Researcher: The target is a PilZ domain-containing protein from Pseudomonadota: MLTDARLNRNSYQPRVGSISPPMPPGQSIDFKNELLVGFIKHPDRFPLQIRRLHFWERTKIKVSETSNIGLTFSSDEYQKPGGILEITIPMRIETHRFLGKTVMVKETHNDYEIGIRLLNAEDSQKLRIVEQICHIELYLNDKRYKEGPFLSREKLTEEWISLYASSFPKN

The starting design is a 69-residue minibinder: MSEEEREVYEFAARFMRKFLETAGPQSPEERELLEALRRARGDEVVEAGEEVVRLFGFSFEFLRALFLD

The predicted pose of the binder on its target:
């Protein structure tokens, strides 16, 4: 039986690593969702895909311990509260997948802000690291676009961690 | 192991150490990893980097692209 997967086609473009306009000077980086304390806000410019799990897939899911950590993201597709989603974060040569339960759906302009809570607490630390890498990639892209293409990835990564990592949501 | 592979694992170890020191470890496993990263010397740094890769499920190629490319 095929899974009923639907890709979120429009809320997480453009790709990291493509040429995109840099963030205007003076904009603050927003890592948090104001409505879901402790949840990480996925950066709108970094790709994110969703797939809705069907009821027959949910009977196979092991839930060891629920997490207070989750992710919020924008989507053009409504998601039912209580539904189980597979979130895919496609990076340059590697994809990262997480299972979460939809706990918030807020209509915004022509889109929805979706909040998911991770089904397994074991994934919370990986999610935190993966989401910070998303921000680091955007930071690198913006800096190289503005200041030149050969800036050191190591130095910019260290700079980002020094400036922002302590502000990221924690368990 | 090649010099490039060694460099990637050393970067992974430095990245994770700085991340855990700055953001704070959030589990007993992360605390144990941070202490290991602080103590590592010489080849132990490379070994700690390999453990980071394995613990978080990142591919070697992903880390190479993140830190060297």

Where do they meet?

Modeller: Every structure and binding outcome here is computed, not measured. The binder's first helix lies against target I129, Q132 and the helical stretch from E154 to S166. Binder Q26 and E30 meet target R128, while binder F56, F58, F62 and L66 cover a largely hydrophobic patch around target I129 and I133. Beside it, binder S59 hydrogen-bonds to target loop residue E94.

Researcher: Is predicted binding lower or higher after the binder mutations K18Y and F58L?

Modeller: Neither; essentially the same, so the start remains the incumbent. Originally, K18 hydrogen-bonds to target S162, and loop residue F58 nestles among target H96, K126, I129 and V130. The candidate cannot be placed reliably, so contacts offer no explanation.

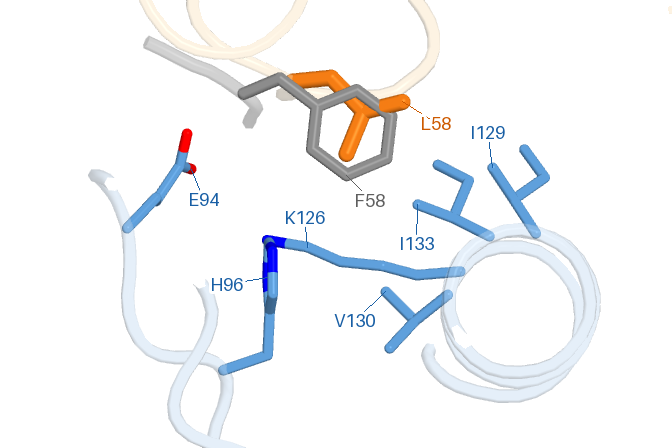
Binder F58L, old side chain gray and new orange, is shown with target residues in blue, including H96, I129 and V130. Dashes in these pictures mark polar contacts in a single prediction; the text follows the consensus of the predictions, so the two can differ.

Researcher: What is the expected affinity change for D69W?

Modeller: None to speak of. The binder's terminal aspartate only grazes target R92, R144 and R153. Tryptophan rests against R92, and binder F19 gains contact with target I161, without evident benefit. D69 stays.

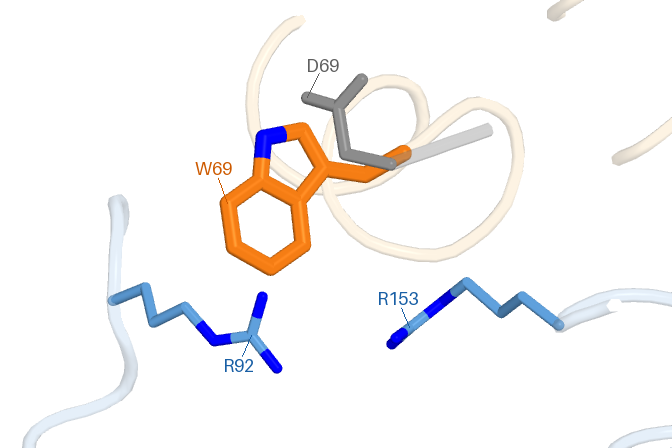
Binder D69W is shown with target R92 and R153.

Researcher: True or false: relative to the incumbent, F19Y with F56Y would favor binding.

Modeller: True, by a large predicted margin, and this becomes the incumbent. In helix 1, Y19 keeps its ring against target I129 and Q132 and adds hydrogen bonds to R128 and Q132. In helix 3, Y56 touches target Q125 and I129 as phenylalanine did. Binder T22 loses contact with target A165. The new hydrogen bonds are a plausible cause, but neither mutation is tested alone.

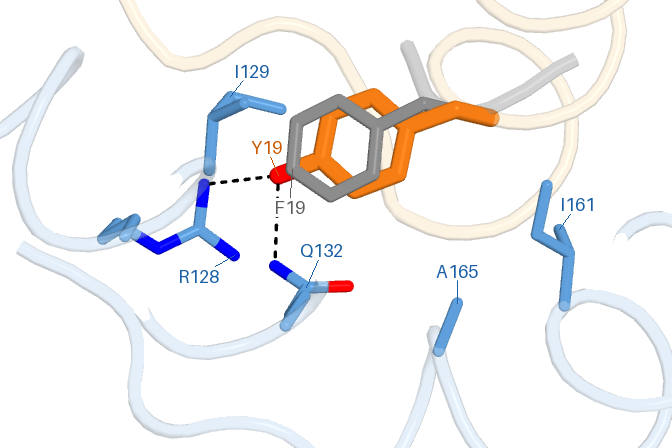
Binder F19Y is shown with target R128, I129 and Q132.

Researcher: Is modelled binding lower or higher after Y19H?

Modeller: Lower. Histidine retains the contacts with target I129 and Q132, including the hydrogen bond to Q132, but loses the bond to R128. The shorter ring probably spans this site less well, and Y19 stays.

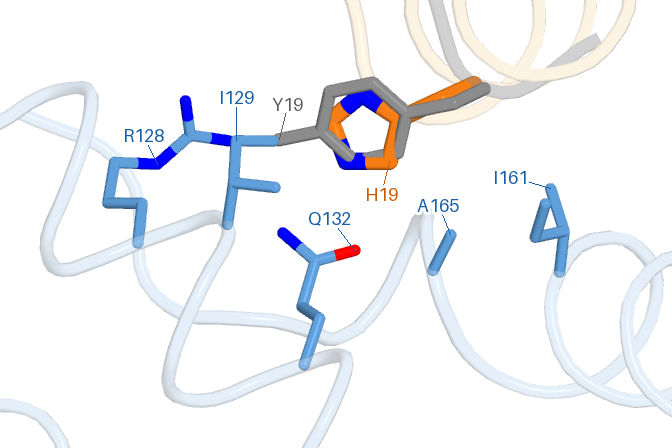
Binder Y19H appears beside target R128, I129 and Q132.

Researcher: What affinity change is expected for F11Y with E30D?

Modeller: A decrease, so neither is kept. In helix 1, either ring at position 11 lies against target E154. In helix 2, E30 leans on target Q125, which the shorter aspartate hardly reaches. That lost reach may matter, though the two effects cannot be separated.

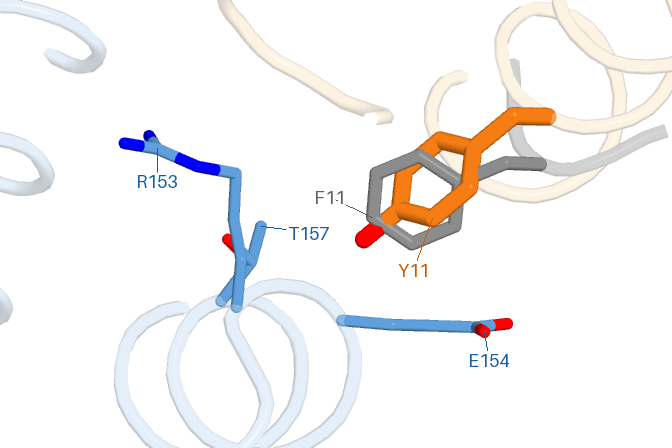
Binder F11Y is shown with target R153, E154 and T157.

Researcher: True or false: F11A would favor binding over the incumbent.

Modeller: True in the prediction, and it is carried forward. Phenylalanine touches target E154, whereas alanine has no lasting contact with the target. The contacts do not explain the gain, although a bulky nonpolar ring may be a poor neighbor for a carboxylate.

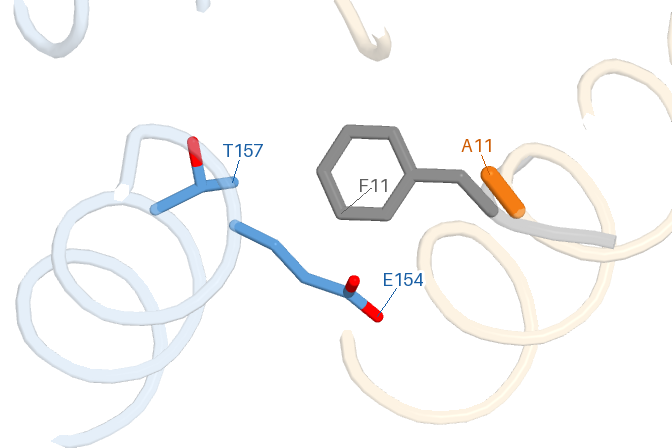
Binder F11A appears with target E154 and T157.

Researcher: Is predicted binding lower or higher after F15V?

Modeller: Much higher, making this the incumbent. The helix 1 phenylalanine lies on target T157 and I161; valine meets E154 instead. Binder Y19 now reaches target I161 and A165, and the backbone of binder A65 hydrogen-bonds to target R153, though binder M16 leaves target I129. The smaller side chain may let its neighbors settle closer.

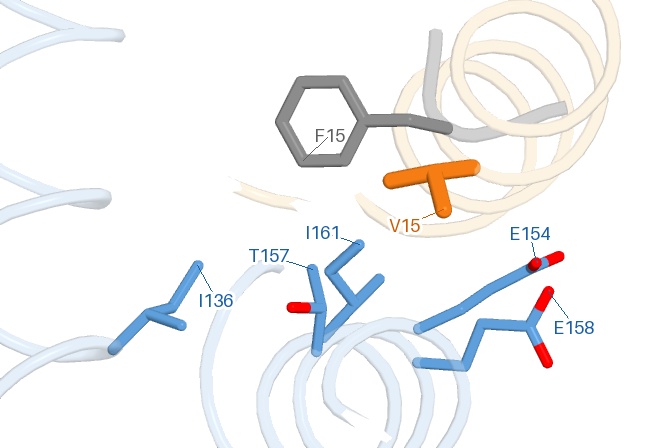
Binder F15V is shown with target E154, T157 and I161.

Researcher: What is the expected affinity change for Y56N?

Modeller: A decrease. Tyrosine covers target Q125 and I129, while asparagine only skims them and K126. Nearby, binder E30 replaces S27 as a hydrogen-bond partner of target Q125, and binder Q26 leaves target R128. A small amide apparently cannot replace the ring's broad surface, so Y56 stays.

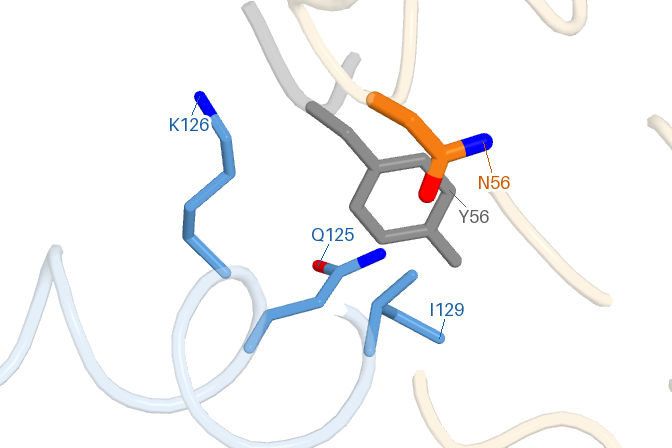
Binder Y56N appears beside target Q125, K126 and I129.

Researcher: True or false: R14K would favor binding.

Modeller: False; it is predicted to disfavor binding. Arginine in helix 1 forms a salt bridge with target E154, and lysine pairs with both E154 and E158. However, binder V15 and F67 lose E154, and binder L66 loses its backbone hydrogen bond to target R153. Charge alone seems insufficient to preserve the surrounding fit.

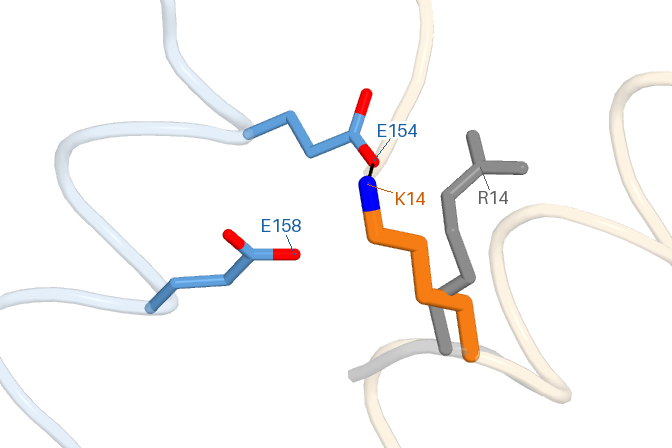
Binder R14K is shown with target E154 and E158.

Researcher: Is computed binding lower or higher after T22R with Q26L?

Modeller: Much lower, and both are dropped. Arginine keeps threonine's contact with target I161 and adds S162, but binder K18 loses its hydrogen bond to that serine. In the following loop, Q26 lies against target R128 and K170 and hydrogen-bonds to the N171 backbone; leucine holds none of these. Crowding at 22 or losing the amide at 26 could each contribute.

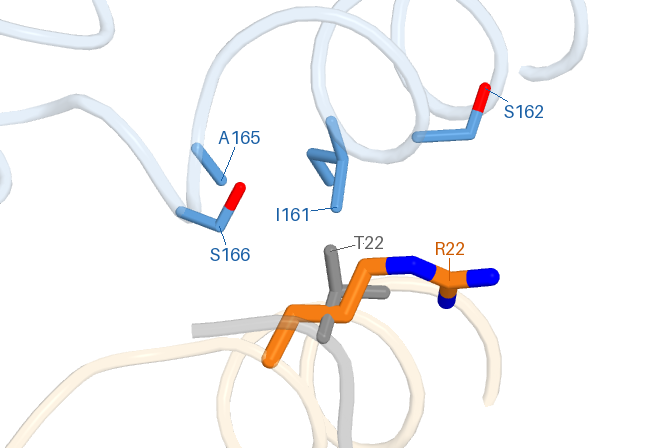
Binder T22R appears with target I161, S162, A165 and S166.

Researcher: What affinity change is expected for R14Q?

Modeller: A decrease. Neutral glutamine gives up the salt bridge and only brushes target E154 and E158. Binder V15 and F67 again lose E154. Together with the lysine result, this suggests that arginine's shape matters as well as its charge, and R14 stays.

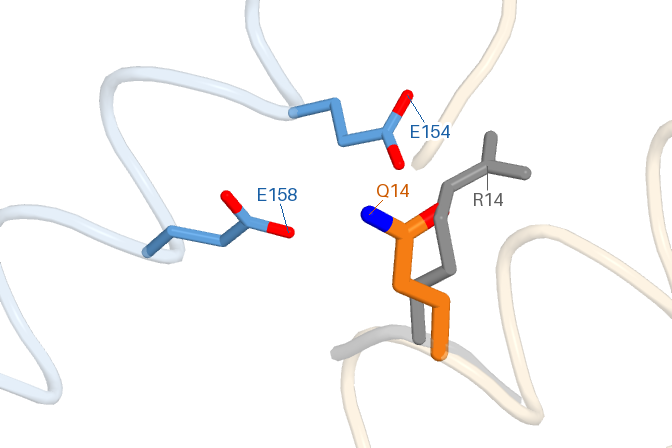
Binder R14Q is shown beside target E154 and E158.

Researcher: True or false: relative to the incumbent, S59M would favor binding.

Modeller: False; predicted binding is far weaker. This loop serine hydrogen-bonds to target E94 through both side chain and backbone. Methionine loses those bonds and lies on target I129, while binder Q26 loses its packing against target R128 and K170. Replacing a small polar anchor appears to disturb distant parts of the interface.

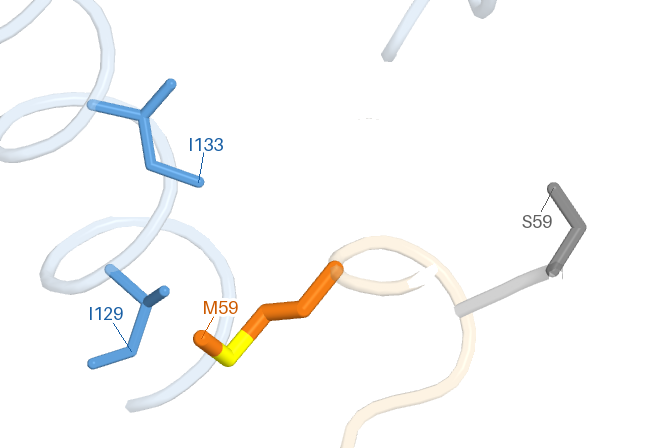
Binder S59M is shown with target I129 and I133, the old binder overlaid on the new pose.

Researcher: Is predicted binding lower or higher after L66Y?

Modeller: Lower, so L66 stays. This helix 4 leucine touches target I133, and its backbone hydrogen-bonds to R153. Tyrosine keeps I133, adds M91, R92, I93 and E137, and trades the R153 bond for one to the R92 backbone. Its bulk may displace other residues: binder V15 leaves target E154, Y19 leaves target I161, and S59 loses its backbone bond to target E94.

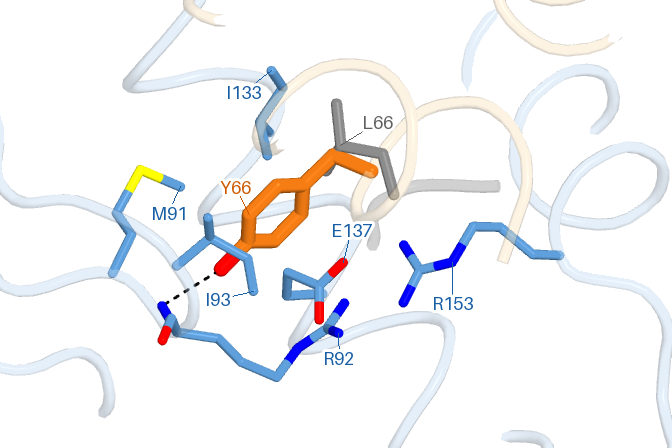
Binder L66Y appears among target M91, R92, I93, I133 and E137.

Researcher: What is the expected affinity change for K18F?

Modeller: None to speak of, so K18 stays. Lysine lies along target E158 and hydrogen-bonds to S162, while phenylalanine rests on E158, I161 and S162. The added packing may offset the lost bond.

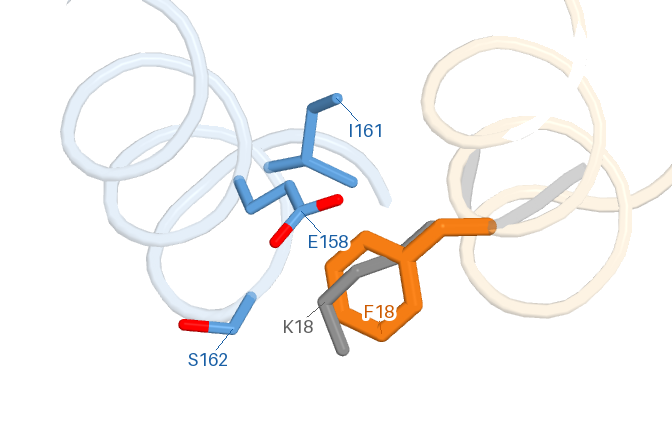
Binder K18F is shown with target E158, I161 and S162.

Researcher: True or false: A23F with Y56K would favor binding.

Modeller: False; the pair is predicted to disfavor it strongly. In the incumbent, A23 in helix 1 sits against target A165, and Y56 covers target Q125 and I129. The candidate's placement is too uncertain to assign contacts. Crowding at 23 and a charge near hydrophobic I129 are only possible explanations.

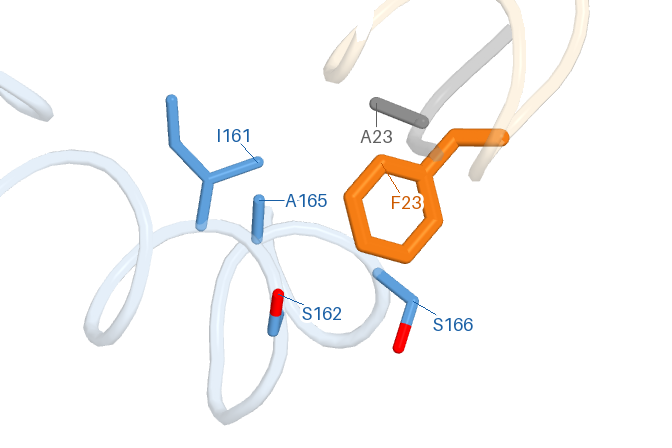
Binder A23F appears with target I161, S162, A165 and S166.

Researcher: Is modelled binding lower or higher after S59Y?

Modeller: Much lower. Tyrosine abandons serine's hydrogen bonds to target E94 for contact with I129 and I133, and binder Y56 loses target I129. A new salt bridge from binder D69 to target R144 does not compensate. As with methionine, a large side chain seems incompatible with the E94 anchor, so S59 stays.

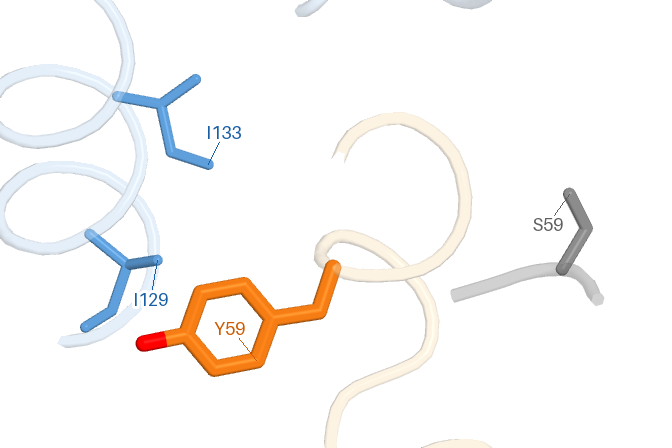
Binder S59Y is shown with target I129 and I133, the old binder superimposed on the new pose.

Researcher: What affinity change is expected for E30H with E61Y?

Modeller: A large decrease, and neither is kept. Histidine still touches target Q125 but lacks glutamate's salt bridge to R128, and binder Q26 and S27 lose contacts with target R128 and Q125, respectively. Position 61 in helix 4 scarcely meets target I93 either way. The lost charge pair is a plausible cause, though it is not isolated.

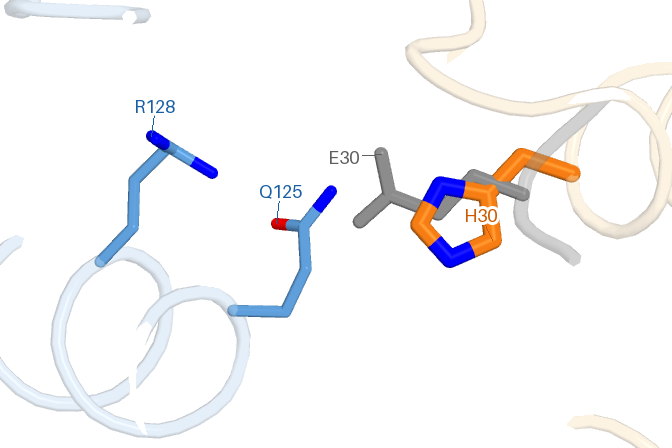
Binder E30H appears beside target Q125 and R128.

Researcher: True or false: F62L would favor binding.

Modeller: False; predicted binding is essentially unaffected, and F62 stays. Leucine in helix 4 keeps the ring's contacts with target M91 and E94 but loses H96 and I133. New contacts from binder E61, A65 and L66 to target I93, R92 and E137, respectively, may compensate.

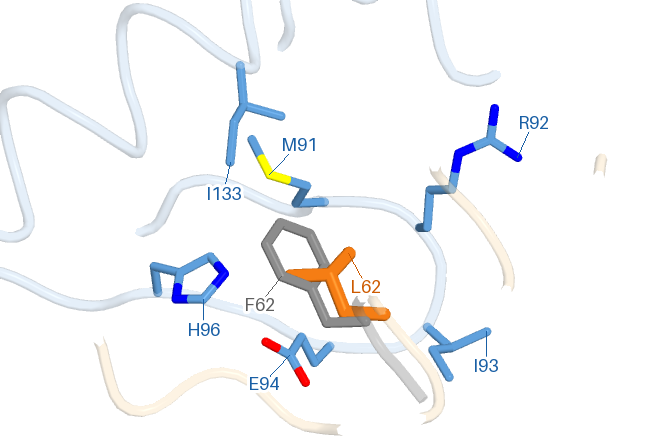
Binder F62L is shown with target M91, E94, H96 and I133.

Researcher: Which candidate is best overall?

Modeller: The one carrying F11A, F15V, F19Y and F56Y, which has a confidently modelled interface and is predicted to bind far better than the start: MSEEEREVYEAAARVMRKYLETAGPQSPEERELLEALRRARGDEVVEAGEEVVRLYGFSFEFLRALFLD

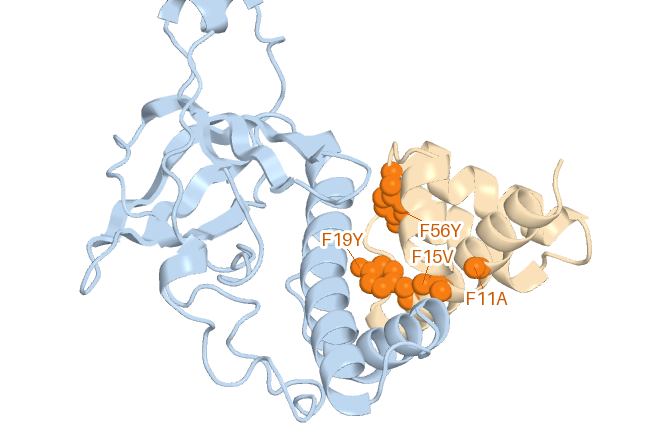
The final complex shows the target in pale blue and the binder in pale orange, with side chains that differ from the start as orange spheres.

Researcher: What does this target want from a binder?

Modeller: The predictions favor hydrophobic cover over target I129 and I133, bordered by well-fitted polar contacts. On the binder, that means tyrosine at 19 for both packing and hydrogen bonding, an aromatic ring at 56, and leucine rather than tyrosine at 66. F58 and F62 complete the cover, though leucine appears tolerated at 62 and, less certainly, at 58. Helix 1 does better with small residues, alanine at 11 and valine at 15, while 18 accepts lysine or phenylalanine.

Around that patch, they favor arginine at 14 for target E154 and serine at 59 for target E94. Binder Q26 and E30 near target R128, and compact residues at 22 and 23, also look worth keeping, though that evidence comes from paired mutations. The predictions argue against bulk at 59, shorter substitutes at 14, 19 or 56, and extra local contacts that cost the neighboring residues their own.